# Substitutions in a nanobody against a rhodanese domain protein

## The starting design

The target is a rhodanese domain-containing protein from Pseudomonadota, and the binder is a 120-residue nanobody. Every structure here is a prediction, and every effect on binding is judged from those predictions rather than measured.

Target sequence: MIDEKTPQETWLQLKSDVNAILIDVRTPQEWDRIGYPDLLSLGKDVVRVSVQNIVGERNDKFVLDLKAAGIQPEQKLYFICRSGKRSLLAADLAQQAGFHNVINVTDGFEGPADQTGNTGTIAGWLAEKLPAIQPI

Starting nanobody: EVQLVESGGGLVQPGGSLRLSCTTSTSLFSFKKLGWYRQAPGKQRELVASIIGATKTKYADSMKGRFTISRDNARNTVFLEMNNLTTEDTAVYYCNAISPSTQWYSRSYWGQGTQVTVSS

Modelled complex:
């Protein structure tokens, strides 16, 4: 069973728990075009390791890439993606590999599209106005 | 281990100028993008200027015409020339470097920041 937290609940945990780690599992194209969470005021940085590429192919080395990024099994791992689906997959893969403290961040970074097709307005990290790195 | 070190900050009067420097521990050619961000008290970190390669620069709208980003590849140094400063420019300024992306991950590097204070 994968625990779930909102972006605001995740922010509070990252602030209060030195062992809490945020992992963004979106693609490099999304990081470059849209941006990503800014944790610098918390003395942290988001770990960016994709679980799928832009065409939906799985990263066969996802768990190895997490370990190479220095992630330890006892840490509390919050997984975030665009809207919560890829990050649920990422949390499940990590749990199967022995990472027992895994959380899915609901609604993701951008959240669902509104009636006009825009994201970041209804729910998610951006809609909750949490700190983000502006894209270059 | 990539390190970025900012310098050149300080106290300056309104209307004054400063030149910030960011020296990297590796060749500037190993980075996809280089840039400057700033964070004023109580505000989010915002882009000031970025440079891709030798000539592709971008500036935040409020910096146009006052700020210039450049690079010295021989010294592994990125500069920010700041002119006609106002109290609104008071912030900690951060150097940023982005390594080339792979299909699966990306790395950003940040300096520790240098304080710029514009005060009469």
């Amino acid at each position: 069973m994968i625990d779930e937290k909102t972006p605001q609940e995740t922010w509070l945990q990252l602030k209060s728990d030195v062992n809490a780690i945020l992992i963004d599992v979106r693609t490099p194209q999304e990081w470059d075009r849209i941006g990503y969470p800014d944790l610098l005021s918390l003395g942290k940085d988001v770990v960016r390791v994709s679980v799928q590429n832009i065409v939906g192919e799985r990263n066969d080395k996802f768990v190895l890439d997490l370990k190479a990024a220095g992630i330890q099994p006892e840490q509390k791992l919050y997984f975030i993606c665009r809207s919560g689906k890829r990050s649920l997959l990422a949390a499940d893969l990590a749990q199967q590999a022995g990472f027992h403290n895994v959380i899915n961040v609901t609604d993701g970074f951008e959240g669902p599209a509104d009636q006009t097709g825009n994201t970041g307005t209804i729910a998610g990290w951006l809609a909750e106005k949490l700190p983000a790195i502006q894209p270059i | 281990e990539v390190q970025l070190v900012e310098s050149g900050g300080g106290l300056v009067q309104p209307g004054g100028s400063l030149r910030l420097s960011c020296t990297t521990s590796t060749s500037l050619f190993s980075f996809k993008k280089l840039g400057w961000y700033r964070q004023a008290p109580g505000k989010q970190r915002e882009l000031v200027a970025s440079i891709i390669g030798a000539t592709k620069t971008k500036y935040a709208d409020s910096m146009k015409g006052r700020f210039t980003i450049s690079r010295d590849n021989a010294r592994n140094t990125v500069f920010l020339e700041m002119n006609n400063l106002t109290t609104e420019d008071t912030a900690v300024y951060y150097c940023n470097a982005i390594s080339p992306s792979t299909q699966w991950y990306s790395r950003s590097y940040w300096g520790q920041g240098t304080q710029v204070t514009v005060s009469s």

Numbering runs sequentially along each chain, not by an antibody scheme.

The nanobody sits with CDR3 across one patch of the target. Its Trp104 hydrogen-bonds to target Ser50 and lies against target Gln52, Asn53, Arg58 and Asn59. Binder Ser106 meets target Trp31, and binder Ser108 hydrogen-bonds to target Tyr36 and Arg48. In CDR1, Lys32 forms a salt bridge with target Asp32, while Lys33 rests on Ile136, the last residue of the target chain. Framework residues Tyr37, Gln44, Arg45, Tyr94 and Trp110 together cover target Leu40, Pro131, Ile133 and Ile136.

Each step makes substitutions in the reference, the best design so far, and is compared with it.

## Step 1: p.Ser101Pro

Ser101 in CDR3 only grazes target Pro28 and Asp32. What does a rigid proline do here?

The prediction is essentially unchanged, and the starting design remains the reference. Pro101 makes no lasting contact with the target. Binder Lys32 loses its salt bridge and binder Ser108 its bond to target Tyr36, apparently at little cost.

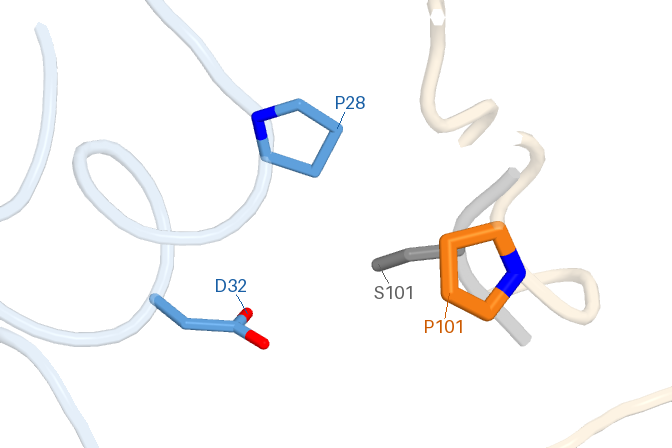
p.Ser101Pro near target Pro28 and Asp32, with the old side chain gray, the new one orange and target residues blue. The close-ups each come from a single predicted structure, whose polar contacts are dashed; the text follows the consensus of the predictions, so the two can differ.

## Step 2: p.Ile98Ser + p.Arg107Lys

In CDR3, Ile98 has no consistent contact with the target, and Arg107 brushes target Arg48. How does the design fare with serine and lysine?

It outperforms the reference in silico and replaces it. Ser98 also stays clear of the target, and Lys107 still only brushes Arg48. Elsewhere, binder Gln44 gains contacts with target Ala132 and Gln134, and binder Arg45 with target Ile133, while the same bonds as in step 1 disappear. The benefit may be an indirect shift in seating, and neither substitution can be credited alone.

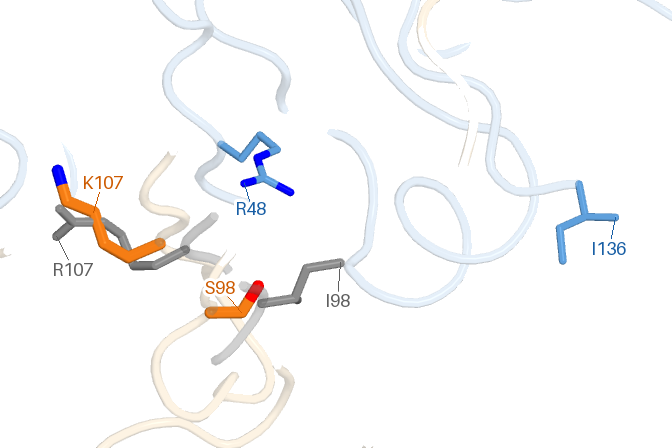
p.Ile98Ser + p.Arg107Lys with target Arg48 and Ile136.

## Step 3: p.Gln103Lys + p.Trp104Tyr + p.Lys107Arg

Binder Gln103 hydrogen-bonds to target Asn53, Trp104 covers the patch around target Arg58, and Lys107 skims target Arg48. What follows when all three change?

The result is a poorer predicted binder and is set aside. Tyr104 keeps the tryptophan's contacts and adds a hydrogen bond to the backbone of target Arg58, but Lys103 loses the Asn53 bond and Arg107 stays peripheral. That lost bond or the smaller ring could be responsible.

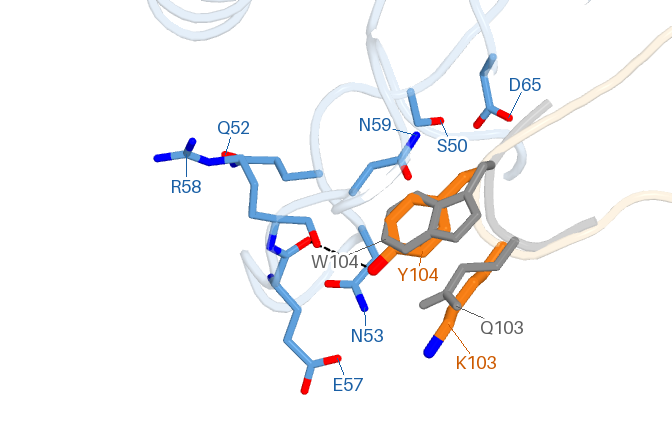
p.Gln103Lys + p.Trp104Tyr with target Ser50, Gln52, Asn53, Glu57, Arg58 and Asn59.

## Step 4: p.Ser108His

Ser108 in CDR3 hydrogen-bonds to target Arg48. How does histidine compare?

It comes out far behind in the prediction and is dropped. His108 lies against Arg48 without the hydrogen bond. In this setting, the ring's contact seems a poor exchange for the serine's polar link.

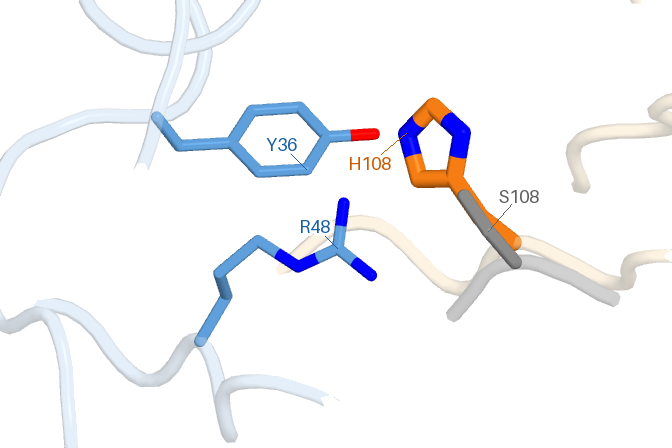
p.Ser108His beside target Tyr36 and Arg48.

## Step 5: p.Tyr105Trp + p.Ser106Tyr + p.Ser108Arg

Binder Tyr105 rests on target Val49, Ser106 on target Trp31, and Ser108 bonds to target Arg48. What happens when each grows larger?

By the model, this variant is much less likely to bind, so the reference stands. It cannot be placed reliably on the target, which leaves no contacts to interpret. Crowding is plausible, as is repulsion between the new arginine and target Arg48.

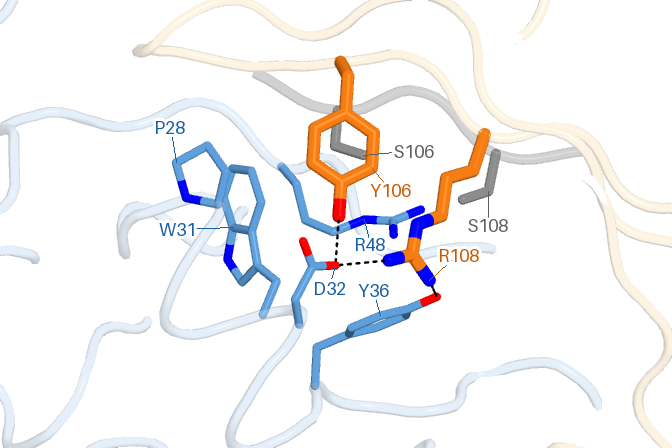
p.Ser106Tyr + p.Ser108Arg with target Pro28, Trp31, Asp32, Tyr36 and Arg48.

## Step 6: p.Ser108Ile

What if binder Ser108, still hydrogen-bonded to target Arg48, becomes a branched, nonpolar isoleucine?

The variant underperforms in silico and is not kept. Ile108 leans on target Tyr36 and Arg48 but cannot make the serine's bond. Binder Gln44 and Arg45 also lose contacts with target Gln134, and binder Lys58 with target Ile136. In this design, the added bulk may loosen the hold on the target's tail.

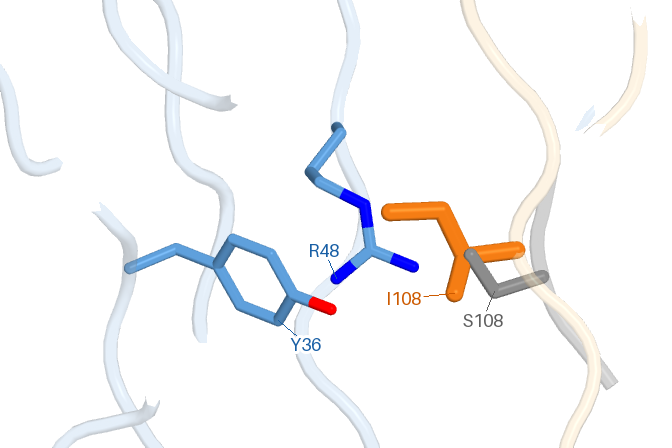
p.Ser108Ile beside target Tyr36 and Arg48.

## Step 7: p.Ser50Gly

Ser50 in CDR2 has no regular partner on the target. Does removing its side chain matter?

It does: the design is a far better predicted binder and becomes the reference. Gly50 itself only grazes target Ile136. However, binder Lys33 now lies against Ile136 and hydrogen-bonds to its backbone, and binder Tyr37 bonds to the backbone of target Gln134. The framework contacts gained in step 2 fall away. Glycine probably makes room for the target's tail to settle against the nanobody.

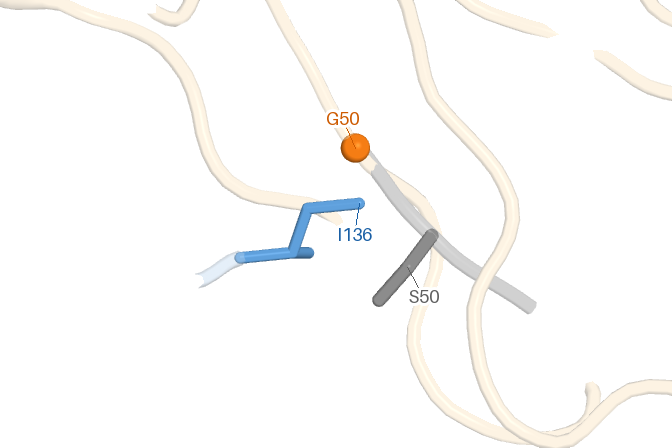
p.Ser50Gly near target Ile136.

## Step 8: p.Gly50Lys + p.Ser106Ile + p.Ser108Asp

Binder Gly50 borders target Ile136, Ser106 meets target Trp31, and Ser108 now bonds to both target Tyr36 and Arg48. How do lysine, isoleucine and aspartate fare?

Together they fall far behind in the prediction and are discarded. Asp108 forms a salt bridge with Arg48, and Ile106 contacts target Pro28, Trp31 and Arg48. Yet the tail contacts gained in step 7 vanish and the earlier ones return. Lys50 may fill the space the tail needs, though its effect is not isolated.

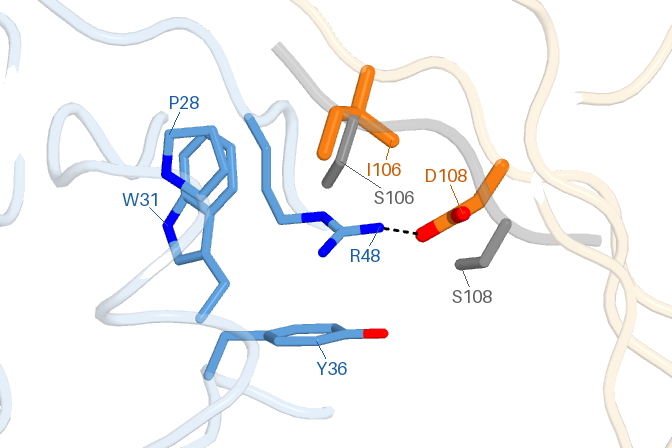
p.Ser106Ile + p.Ser108Asp with target Pro28, Trp31, Tyr36 and Arg48.

## Step 9: p.Gly50Asn + p.Asn96Met + p.Ser108Arg

Binder Gly50 and Asn96 both lightly touch target Ile136, while Ser108 bonds to target Tyr36 and Arg48. What comes of replacing all three?

The variant underperforms heavily in silico, and the reference is unchanged. No dependable binding geometry emerges. Less room for the tail and a positive charge beside target Arg48 are both possible causes.

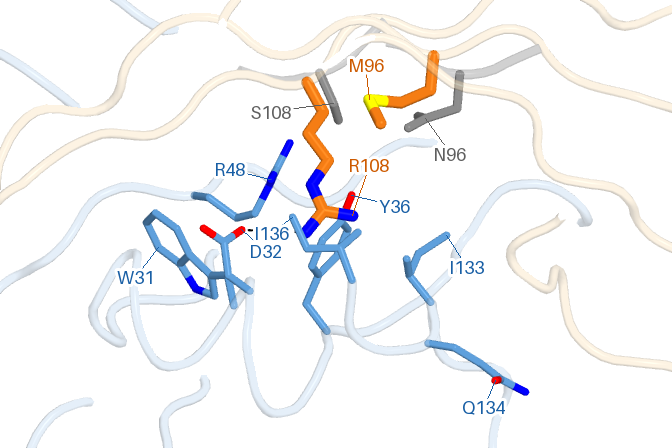
p.Asn96Met + p.Ser108Arg with target Tyr36, Arg48, Ile133, Gln134 and Ile136.

## Step 10: p.Leu34Val

Leu34 in CDR1 has only a marginal contact with target Ile136. Does a shorter side chain change anything?

The two designs are level in the prediction, so leucine stays. Val34 is just as marginal, which probably explains the tie. Binder Lys32 regains its salt bridge with target Asp32, without evident benefit.

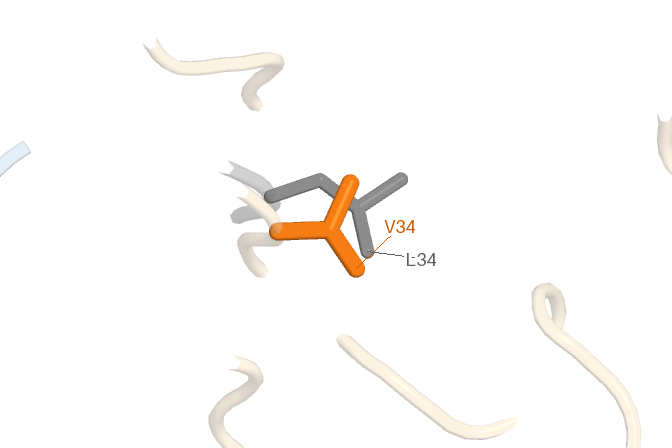
p.Leu34Val, with no target residue close enough to be drawn.

## Step 11: p.Tyr105Glu + p.Ser106Asp

Binder Tyr105 now skims target Pro28, Trp31, Arg48 and Val49, and Ser106 rests on Trp31. What do acidic side chains do so near an arginine?

They make the design less likely to bind, by the model, and are not carried forward. Glu105 makes only light contacts. Asp106 forms a salt bridge with target Arg48 but also sits close to target Asp32. Repulsion from that like charge, or the cost of stripping water from the acids, may outweigh the gain.

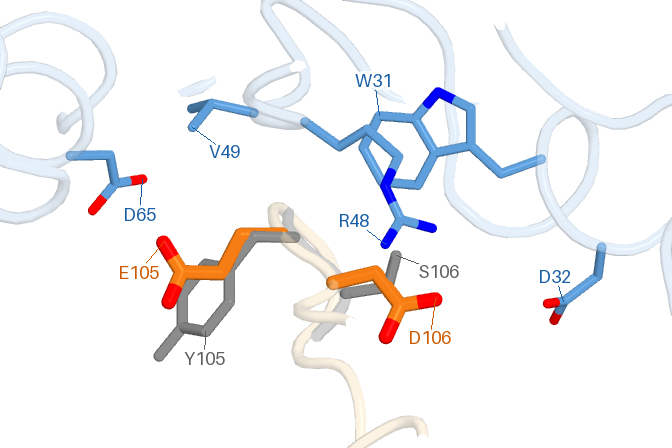
p.Tyr105Glu + p.Ser106Asp with target Trp31, Asp32, Arg48, Val49 and Asp65.

## Step 12: p.Ile52Val

Ile52 in CDR2 lies against target Ile136. What is the effect of trimming it to valine?

Predicted binding holds steady, and the reference keeps isoleucine. Val52 only just reaches Ile136, while binder Tyr105 settles onto target Val49. The close contact at position 52 appears dispensable, or its loss is offset.

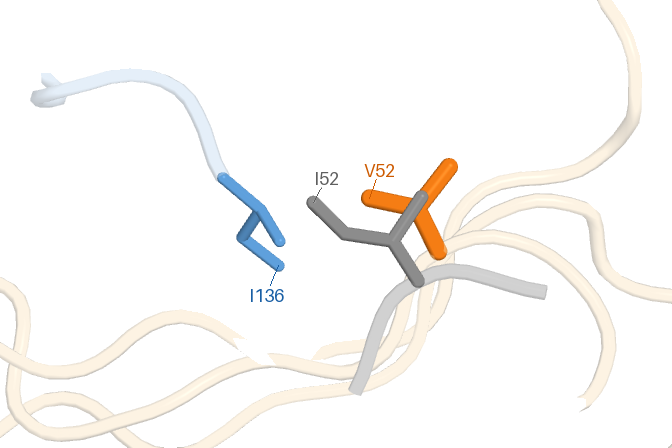
p.Ile52Val beside target Ile136.

## Step 13: p.Gly50Ser + p.Tyr105His + p.Ser108Leu

Binder Gly50 borders target Ile136, Tyr105 skims the surface around target Val49, and Ser108 bonds to target Tyr36 and Arg48. How does this combination compare?

It is a much poorer predicted binder and goes no further. His105 remains peripheral, and Leu108 trades the hydrogen bonds for nonpolar contact. Ser50 presses on Ile136, while binder Lys33, Leu47 and Lys58 lose contacts with the target's tail. This looks like a partial reversal of step 7, though the other substitutions may contribute.

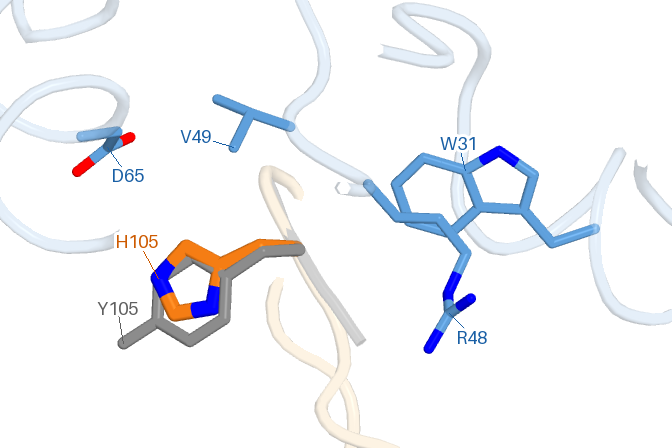
p.Tyr105His with target Trp31, Arg48, Val49 and Asp65.

## Step 14: p.Ser101Pro + p.Ser106Asn + p.Ser108Ile

Binder Ser101 now rests on target Pro28, Ser106 on target Trp31, and Ser108 bonds to target Tyr36 and Arg48. What happens when these CDR3 serines change together?

The design comes out far ahead in the prediction and is the new reference. Pro101 lies against target Pro28 and Asp32, Asn106 against Pro28 and Trp31, and Ile108 against Tyr36 and Arg48. Binder Lys32 and Lys33 gain bonds to target Asp32, and binder Thr102 to target Gln29, while binder Trp104 gives up its bonds to target Ser50.

The loop seems to reseat toward the target helix around Trp31. Proline alone made no difference earlier and isoleucine alone did harm, but both were tried before Gly50 was present. The gain cannot be assigned to any one substitution.

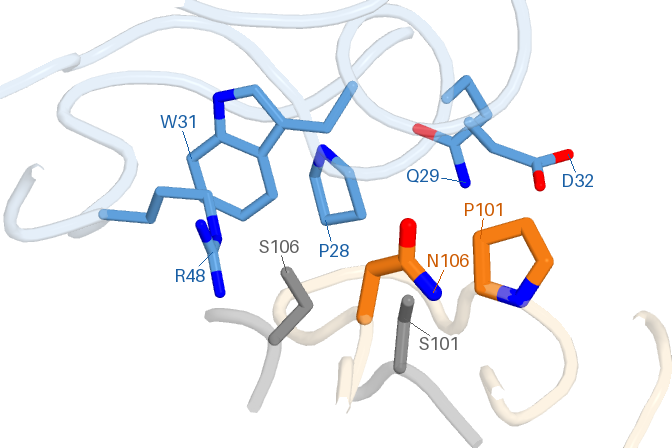
p.Ser101Pro + p.Ser106Asn with target Pro28, Gln29, Trp31, Asp32 and Arg48.

## Step 15: p.Asn106Phe

Binder Asn106 sits against target Pro28 and Trp31. How does an aromatic ring do there?

It performs about equally in silico, so asparagine is retained. Phe106 keeps those contacts and reaches target Asp32, while binder Trp110 loses a hydrogen bond to target Tyr36. The site evidently has room for a ring and does not seem to depend on the amide.

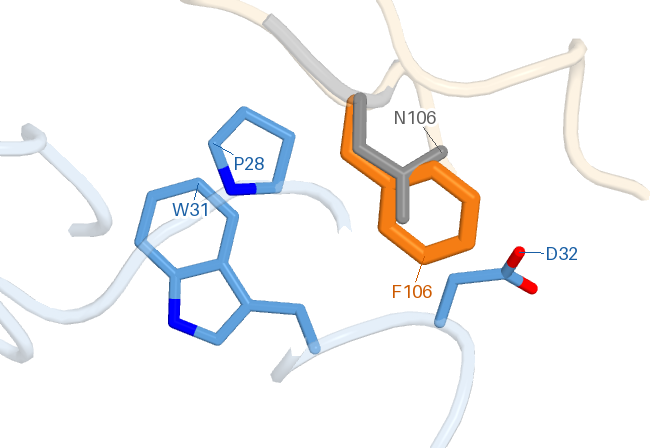
p.Asn106Phe with target Pro28, Trp31 and Asp32.

## Step 16: p.Tyr105Lys

Binder Tyr105 now only brushes target Pro28 and Asp65. What does a positive charge do here?

By the model, binding is about as likely as before, and the reference stands. Lys105 grazes Pro28 and forms no salt bridge with Asp65. In this arrangement, the position probably contributes little.

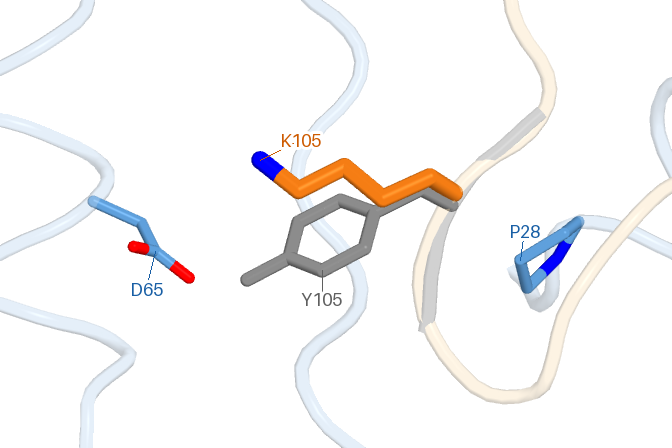
p.Tyr105Lys near target Pro28 and Asp65.

## Step 17: p.Lys33Ile

Lys33 in CDR1 forms a salt bridge with target Asp32, hydrogen-bonds to the backbones of target Asp32 and Ile136, and lies against Ile136. What changes with isoleucine?

The variant underperforms by a wide margin in silico, and lysine stays. Ile33 keeps only the nonpolar contact with Ile136. Binder Lys58 loses its bond to target Pro135, and binder Pro101 leaves target Pro28 and Asp32, although CDR3 gains hydrogen bonds elsewhere. The lysine's charged tip likely ties the target's helix and tail to the binder at once.

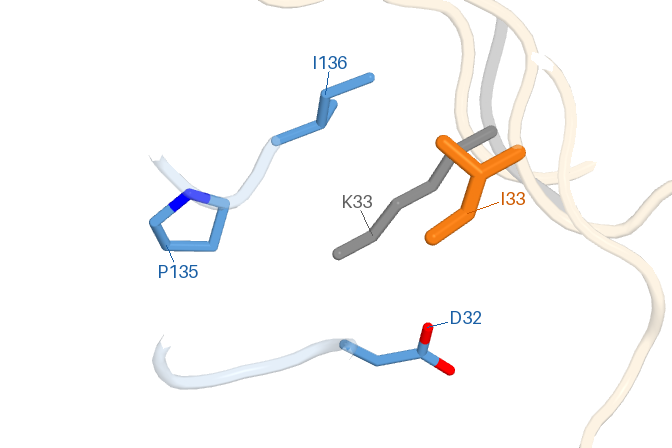
p.Lys33Ile with target Asp32, Pro135 and Ile136.

## Step 18: p.Gly50Phe + p.Trp104Lys

Binder Gly50 adjoins target Ile136, and Trp104 covers target Gln52, Asn53, Arg58 and Asn59. How do phenylalanine and lysine fare in their places?

The pair falls far behind in the prediction and is not adopted. The model finds no trustworthy placement for the binder. Phe50 could block the tail, and Lys104 would put a positive charge near target Arg58 in place of a broad ring, but their effects cannot be separated.

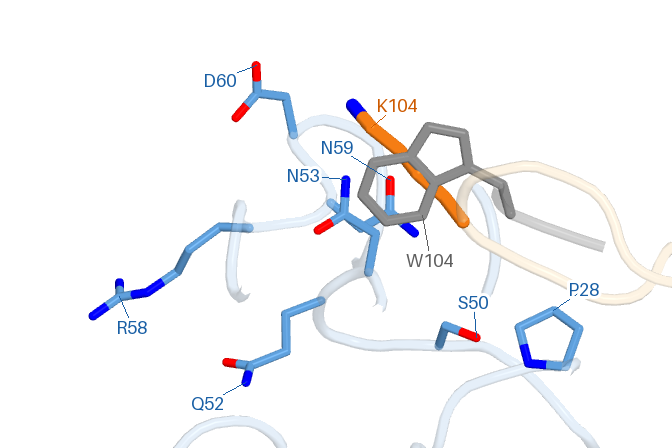
p.Trp104Lys with target Ser50, Gln52, Asn53, Arg58 and Asn59.

## The final design

The best design overall comes from step 14 and carries p.Ser50Gly + p.Ile98Ser + p.Ser101Pro + p.Ser106Asn + p.Arg107Lys + p.Ser108Ile. It is a far better predicted binder than the starting design, and its interface is modelled with confidence.

Final nanobody: EVQLVESGGGLVQPGGSLRLSCTTSTSLFSFKKLGWYRQAPGKQRELVAGIIGATKTKYADSMKGRFTISRDNARNTVFLEMNNLTTEDTAVYYCNASSPPTQWYNKIYWGQGTQVTVSS

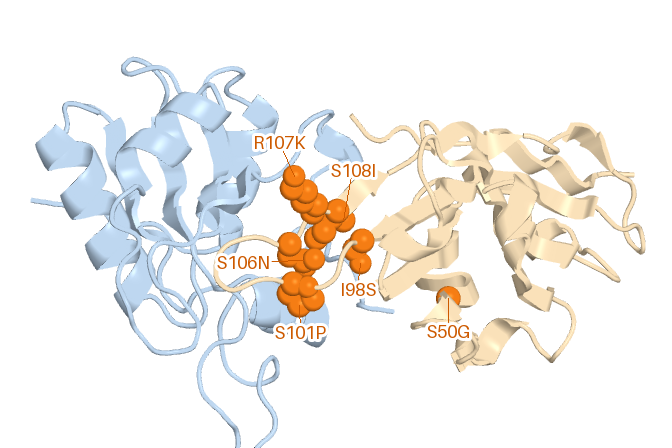
The whole final complex, with the target pale blue, the binder pale orange and side chains that differ from the start as orange spheres.

## What does this target want from a binder?

The predictions favor room for the target's tail. Glycine at binder position 50 appears to provide it, and every design that puts a side chain back falls far behind, though always alongside other changes. Binder Tyr37, Leu47 and Lys58 line the tail with nonpolar contact and bonds to its backbone. Binder position 33 is best left as lysine, linking target Asp32 and Ile136. Framework Arg45, Tyr94 and Trp110 extend the interface across target Tyr36, Asp38, Leu40 and Ile133.

In CDR3, the predictions favor keeping Gln103 and the broad ring of Trp104 near target Asn53 and Arg58, although neither is tested alone. They favor Pro101, Asn106 and Ile108 as a set against target Pro28, Trp31, Tyr36 and Arg48. Position 108 depends on context, since serine does better than isoleucine in an earlier design. Binder positions 34, 52, 105 and 106 each tolerate the single substitution tried there.

The predictions argue against a nonpolar residue at binder position 33, bulk at 50, and histidine or arginine at 108. Designs that place acids beside target Arg48 also come out behind, even though the salt bridge forms.